The binder covered a largely helical surface of its target, a GAF domain-containing protein from Rhodospirillales. One long stretch of helix presented alanines, valines and leucines bordered by charged side chains, and a second stretch beside it added more hydrophobic residues. The binder, a minibinder of 69 residues, lay against this surface with two helices. Every structure and every effect on binding described here was predicted by computation, not measured.

Target sequence: MEIPLDEVDRMTALVRYGILDTEAEEQFDRITRLVASLFEAPIALVSLVDHRRQWFKSTFGLQARETPREHAFCAHAICGRDLFVIPDATKDARFADNPLVTGQPAIRFYMGAALITPDDHALGTLCVIDRKTRPEPTREQKQVLRDLAGIVMHHMETRRVLRQNQTAARRARGALGAVIGELGKARTQRSLELADELRAVDAIIDGFETLPRLN

Starting binder sequence: LIPRLRANLRTLERAYSLIEQSMEALGDGTTDKVRDALAEFGRDIAEVRVELAADKERVRREYGIDPDN

A model of the two together, with the target as the first chain:
């Protein structure tokens, strides 16, 4: 009922990013700080909807790192393809009895912009949460959150490709080391020349694991 | 970031070629484990190549520009 067949494809997409249960990264924390500042909101999150939980890649103003999926506003937001806005959660039949509304963090206002992959899967949201109600956001406020969600998704895309590159580099170095060892046993002029070339390339690849920016 | 990843890809492709040449020079001295490792490495390279090409095409399509510029 709640997990349609396309949910398997969505979860497969989420796993590809290798982002769940990873340490905090400044590229995402910078965005939640910016969102909190721009919207003057106490809480901003990058939330990913896993099988049974929502997990927070970045939090501002919230100490929890995850909540059950059945309580997540984000789980409803990913069913749409745009924004999900709840001006007052206590007056919405879907959320009025929700533990995140009736207890901590006492959500009243929610606005979430979906994180959509290039192959059209909604992985989670960039969201703004307040313990006070708010009127419906303006068109301009909505567009700001959409644009920032796009930047979050771009960060996830480049992160994924960088990690693929690093995996390839790690395997290359393993293969290079093994072949260099074998060439050393052969002791022909050809094998010695190849070993020197392999060592030169290995040294270049050794430098790949440095991140482009080390904050 | 993308230009650096493309440069890294070219270096990985050169490594692949050198390993192939080395295996040819070693002949029967190359184990099945080394051949399997090279095949895995080749698949990794192919995946990175596809992703970098897809990102370039998306940027060109959406903005009408060469993302390498």
């Amino acid at each position: 009922m709640e997990i349609p067949l396309d949910e398997v494809d969505r979860m497969t997409a989420l796993v590809r990013y290798g982002i769940l249960d990873t340490e905090a990264e400044e590229q995402f924390d910078r965005i939640t700080r910016l969102v909190a500042s721009l919207f003057e909101a106490p809480i901003a999150l990058v939330s990913l909807v896993d099988h049974r939980r929502q997990w927070f890649k970045s939090t501002f103003g919230l100490q929890a790192r995850e909540t059950p999926r059945e309580h997540a506003f984000c789980a409803h937001a990913i069913c749409g393809r745009d924004l999900f806005v709840i001006p007052d959660a206590t007056k919405d039949a879907r959320f009025a009895d929700n533990p995140l509304v009736t207890g901590q963090p006492a959500i009243r206002f929610y606005m979430g912009a979906a994180l959509i992959t290039p192959d059209d899967h909604a992985l989670g949201t960039l969201c703004v949460i307040d313990r006070k109600t708010r009127p419906e956001p303006t068109r301009e406020q909505k567009q700001v959150l959409r644009d920032l969600a796009g930047i979050v998704m771009h960060h996830m895309e480049t992160r994924r490709v960088l990690r693929q590159n690093q995996t390839a580099a790690r395997r290359a170095r393993g293969a290079l080391g093994a072949v260099i060892g074998e060439l050393g046993k052969a002791r022909t002029q050809r094998s010695l020349e190849l070993a020197d070339e392999l060592r030169a390339v290995d040294a270049i690849i050794d430098g790949f694991e440095t991140l482009p920016r080390l904050n | 970031l993308i230009p650096r990843l493309r440069a890294n890809l070219r270096t990985l492709e050169r490594a692949y070629s050198l390993i192939e040449q080395s295996m040819e020079a070693l002949g029967d001295g190359t184990t099945d484990k080394v051949r399997d490792a090279l095949a895995e490495f080749g698949r990794d390279i192919a995946e990175v190549r596809v992703e970098l090409a897809a990102d370039k095409e998306r940027v060109r399509r959406e903005y009408g520009i060469d993302p390498d510029n």

Each variant was made from the best design so far, the incumbent, and compared with it. The starting binder was the first incumbent.

L18H, in the binder's first helix, was predicted to be harmful. Leu18 had rested against the target's Glu197 and Val201, and with histidine there the binder could not be placed reliably. A polar ring may be a poor substitute for an aliphatic side chain beside valine, but there were no dependable new contacts to confirm this. Leu18 stayed.

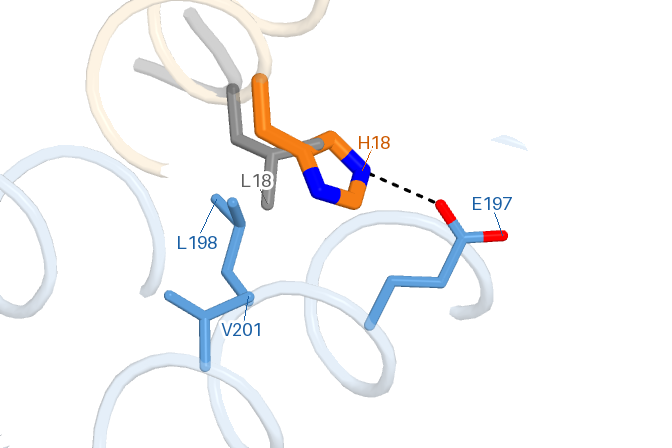
L18H beside target Glu197, Leu198 and Val201, with the old side chain in gray, the new one in orange and target residues in blue. Dashes in these pictures mark polar contacts in a single prediction; the description keeps to bonds found in a majority of the models.

L18F+S22L was predicted to impair binding severely. In the incumbent, Leu18 met target Glu197 and Val201, while Ser22 met target Leu183. The variant gave no trustworthy arrangement of the complex. Both mutations added bulk, so crowding is a plausible cause, although neither could be blamed individually. Both were dropped.

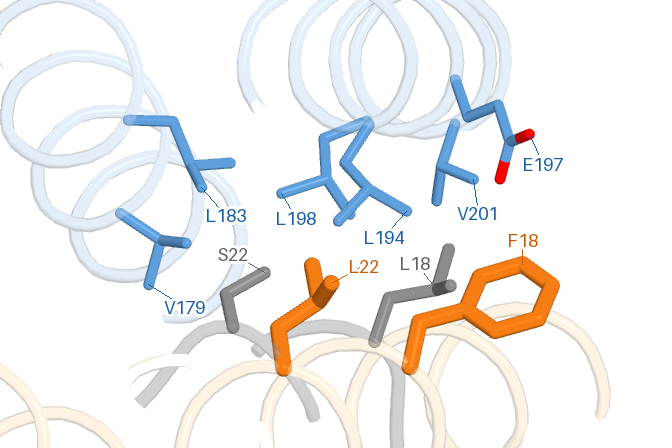
L18F+S22L with target Val179, Leu183, Leu194, Glu197, Leu198 and Val201.

With D44L, in the second helix, predicted binding was improved. Asp44 had touched target Ala168 and formed a salt bridge with target Arg171. Leucine gave up the bridge, stayed against both residues and also reached target Ala172. Alanines leave room on a helix surface, and covering that nonpolar patch probably outweighed the ion pair. Elsewhere, binder Ile19, Gln21 and Thr31 gained contacts while Leu1 and Leu5 lost theirs. This variant became the incumbent.

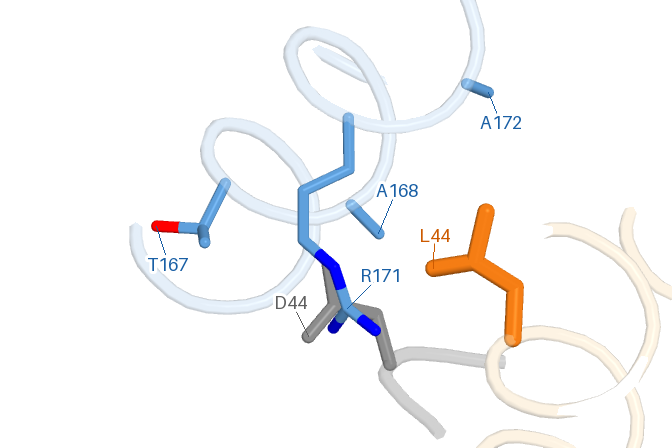
D44L with target Thr167, Ala168, Arg171 and Ala172.

F41M left predicted binding essentially unchanged. Phe41, one turn from Leu44 in the binder, had spanned target Ala172, Ala175, Leu176 and Ile205, whereas methionine kept only Ala172 and Leu176. A flexible hydrophobic chain apparently filled enough of the space to stand in for the ring. With no clear gain, the incumbent kept Phe41.

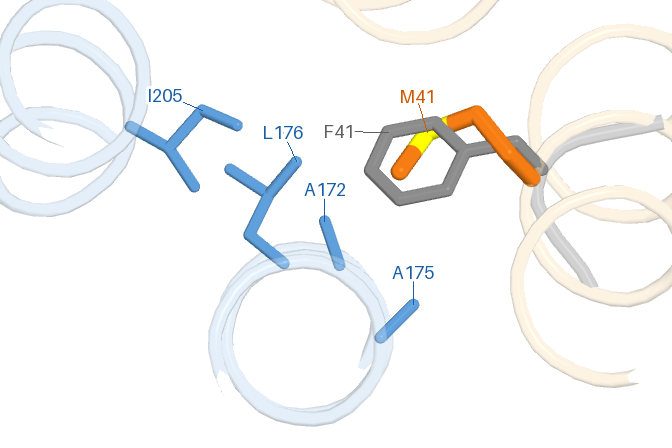
F41M with target Ala172, Ala175, Leu176 and Ile205.

R43D was predicted to be harmless, though it brought no advantage. Arg43, on the binder's second helix, had held its positive charge near target Arg171, and the shorter aspartate hardly reached that residue. Relieving a repulsion can help, but this one may have been weak and screened by water. The mutation was not kept.

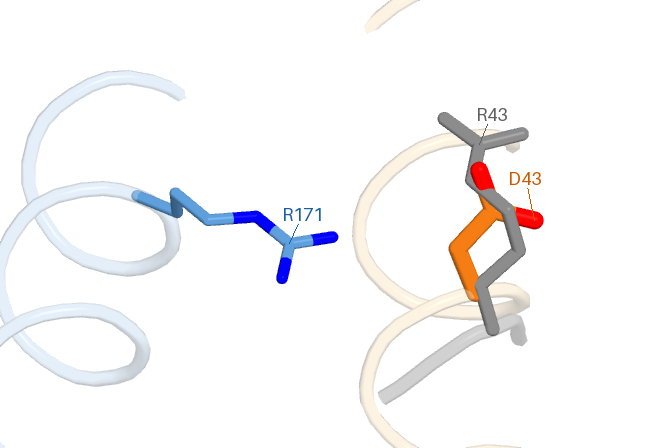
R43D near target Arg171.

L12A+F41L made the design less likely to bind, by the model. In the first helix, Leu12 had touched target Phe208, and alanine found no lasting partner. In the second, leucine retained only target Ala172 from the patch that Phe41 had covered. Shrinking both side chains probably left the hydrophobic interface underfilled, though their shares of the loss could not be separated. The incumbent stood.

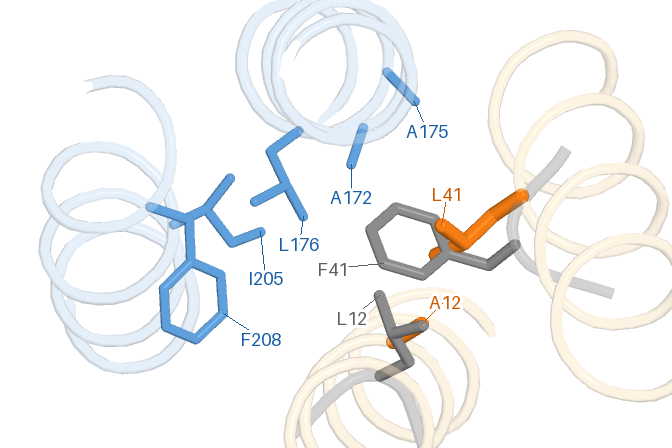
L12A+F41L with target Ala172, Ala175, Leu176, Ile205 and Phe208.

L44A reduced predicted binding. Where Leu44 had covered target Ala168, Arg171 and Ala172, alanine only grazed Ala168. This helps in reading D44L: if removing the negative charge had been all that mattered, alanine should have served as well as leucine. The position seemed to need nonpolar bulk long enough to reach the target, and Leu44 was retained.

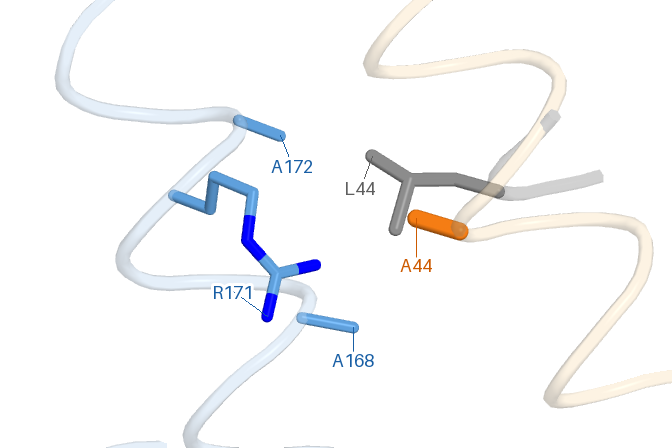
L44A with target Ala168, Arg171 and Ala172.

N8L+L12F, on neighboring turns of the first helix, was predicted to be helpful. Asn8 and Leu12 had each contacted only target Phe208. Leu8 kept that contact and added target Asn165, while Phe12 settled against target Ala168, Ala172 and Ile205, bridging the two helical stretches. Binder Leu1 and Arg4 also gained contacts, although Thr11 lost target Phe208 and Phe41 lost target Ile205. Fuller hydrophobic packing is a likely explanation, with the credit belonging to the pair. Both mutations joined D44L in the new incumbent.

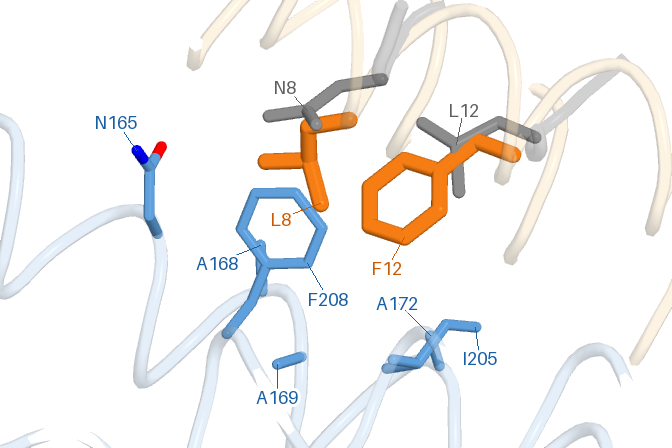
N8L+L12F with target Asn165, Ala168, Ala169, Ala172, Ile205 and Phe208.

After K33N, predicted binding was about the same. Lys33, near the start of the binder's second helix, had formed a salt bridge with target Glu182 while sitting close to the like charge of target Lys185. Asparagine only brushed target Ala178 and Glu182. Losing an attraction and a repulsion together may have balanced out. Lys33 remained.

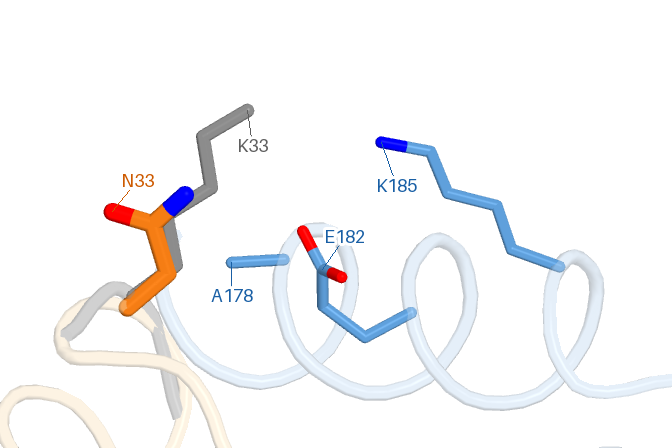
K33N with target Ala178, Glu182 and Lys185.

R14Q, in the first helix, was predicted to be harmless. Arg14 had paired with target Glu197 and leaned on target Val201. Glutamine preserved the contact with the valine but lost the salt bridge, which suggests that the ion pair contributed little. The incumbent kept its arginine.

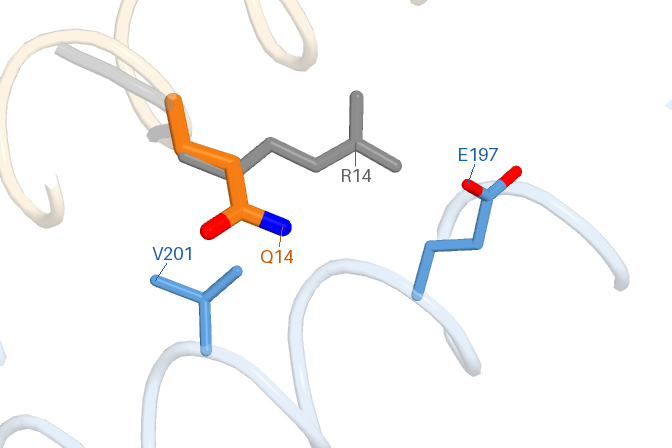
R14Q with target Glu197 and Val201.

The charge reversal K33E made no appreciable difference to predicted binding. It replaced the salt bridge to target Glu182 with a like-charge approach and removed the repulsion from target Lys185, while binder Thr31 lost its hydrogen bond to Glu182. Those contacts alone might have suggested a penalty. Taken with K33N, the result pointed to a tolerant position, and the mutation was not carried forward.

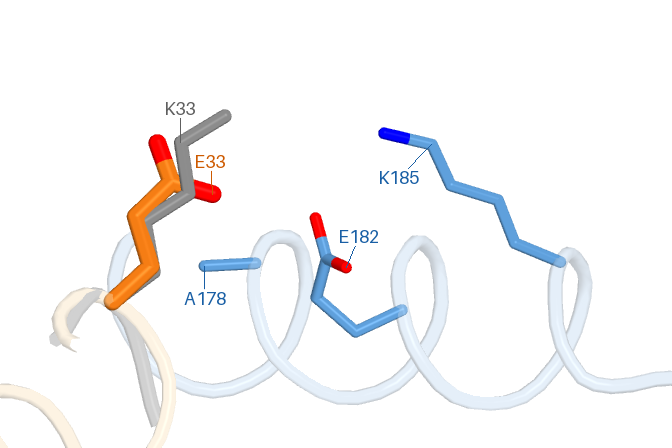
K33E with target Ala178, Glu182 and Lys185.

T11L+L44D was predicted to impair binding. Leu11, in the first helix, kept threonine's contacts with target Ile204 and Ile205 and added Phe208. Asp44 restored the salt bridge with target Arg171 but gave up leucine's packing over Ala168 and Ala172. Since D44L alone had been favorable, its reversal was the likelier cause, and the effect of T11L by itself remained unknown. Neither was kept.

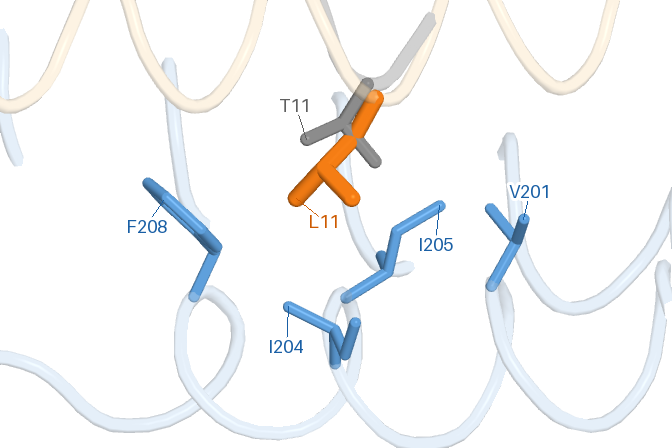
The T11L mutation with target Val201, Ile204, Ile205 and Phe208.

With Q21K+F41I, the design was about as likely to bind as the incumbent, by the model. Gln21, in the first helix, had hydrogen-bonded to target Arg190 and touched target Leu194, and lysine scarcely met either. Ile41 held target Ala172 and Ala175 but let go of Leu176, which binder Ile19 picked up. As with methionine, a nonaromatic hydrophobic residue seemed adequate at position 41, though opposing effects within the pair could not be excluded. The incumbent was unchanged.

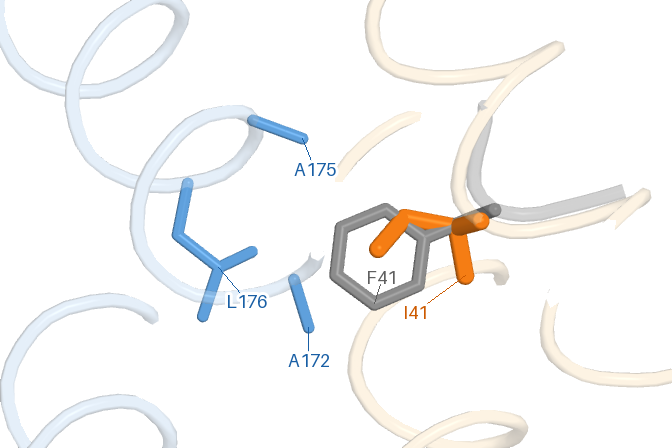
The F41I mutation with target Ala172, Ala175 and Leu176.

For F12N+L44R, predicted binding was reduced. Asn12 made no persistent contact where Phe12 had joined target Ala168, Ala172 and Ile205. Arg44 still touched target Ala168 and formed a hydrogen bond to target Asn165, but lost leucine's contacts with Arg171 and Ala172. Both mutations put polar groups beside the same alanine patch, and the hydrogen bond apparently could not repay the lost packing. The variant was set aside.

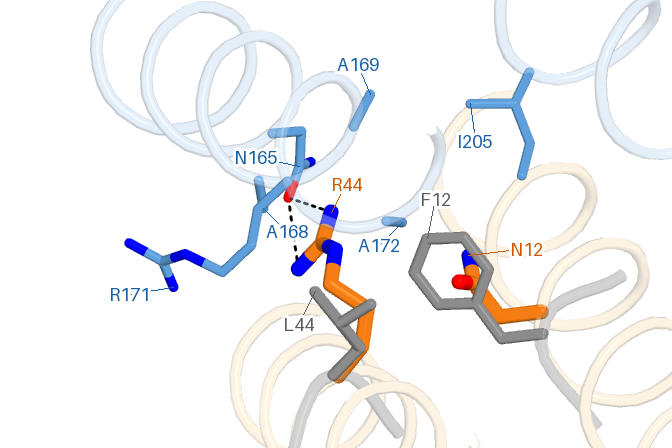
F12N+L44R with target Asn165, Ala168, Ala169, Arg171, Ala172 and Ile205.

D55Q, toward the far end of the second helix, was predicted to improve binding. Asp55 had lacked a stable partner, whereas glutamine formed a hydrogen bond with target Glu157. Glutamine is longer and neutral, and its amide can donate a hydrogen bond to a carboxylate that aspartate would repel, which probably explains the gain. Binder Arg58 also reached target Pro118, and binder Glu51 met target Val161 while coming near the like charge of Glu157. This variant became the incumbent.

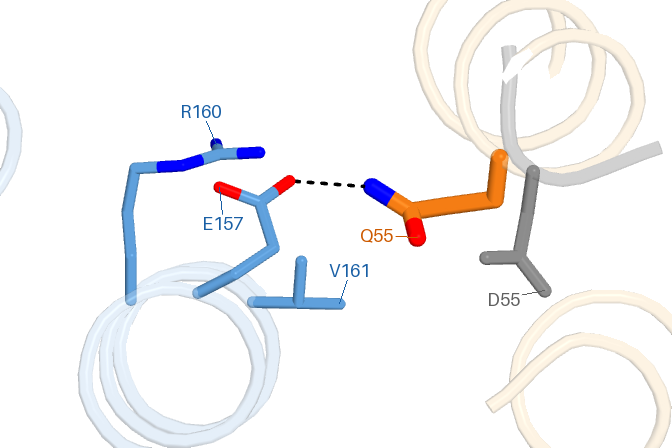
D55Q with target Glu157, Arg160 and Val161.

E51N, one turn earlier on that helix, was predicted to be harmful. Glu51 had formed a salt bridge with target Arg160 and lain along target Val161 and Gln164. Asparagine escaped the repulsion from target Glu157 but made only a hydrogen bond to Gln164. The loss may have reflected charge, reach or both, since the mutation changed them together. Glu51 was retained.

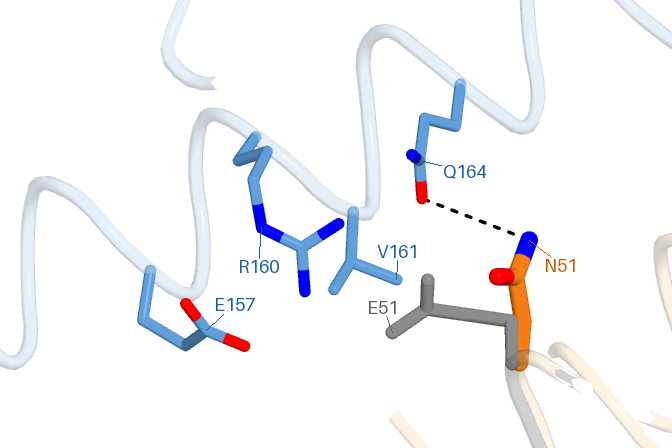
E51N with target Glu157, Arg160, Val161 and Gln164.

The best design overall carried N8L+L12F+D44L+D55Q. Its predicted binding was greatly improved over the start, and its interface was modelled with confidence.

Final binder sequence: LIPRLRALLRTFERAYSLIEQSMEALGDGTTDKVRDALAEFGRLIAEVRVELAAQKERVRREYGIDPDN

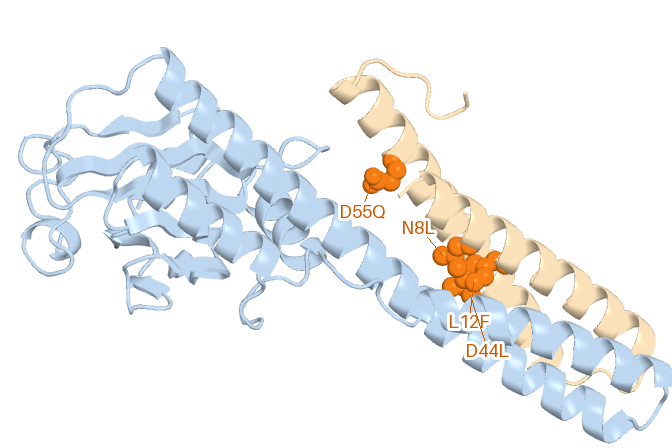
The whole final complex, with the target in pale blue, the binder in pale orange and the side chains that differ from the start as orange spheres.

Against this target, the predictions favored large hydrophobic side chains over the patch formed by target Ala168, Ala172, Ile205 and Phe208. Leucine at binder position 44 had the most direct support, outranking both aspartate and alanine, and Leu8 and Phe12 were favored as a pair. Nearby, binder position 41 accepted phenylalanine, methionine or, in a paired variant, isoleucine. Toward the end of the second helix, the predictions preferred polar side chains with enough reach: glutamine at position 55 for target Glu157, and glutamate at position 51 for target Arg160. Charge at binder positions 14, 33 and 43 mattered little in the variants tried, so a modelled salt bridge was not in itself a sign of importance.

The predictions also favored keeping binder Leu18 against target Glu197 and Leu198, with the small Ser22 beside target Leu183. The changes to avoid, by the model, were histidine at binder position 18, added bulk at 18 and 22 together, a shorter neutral residue at 51, and small or polar side chains at 44 and probably at 12, where they left the target's alanine patch poorly covered.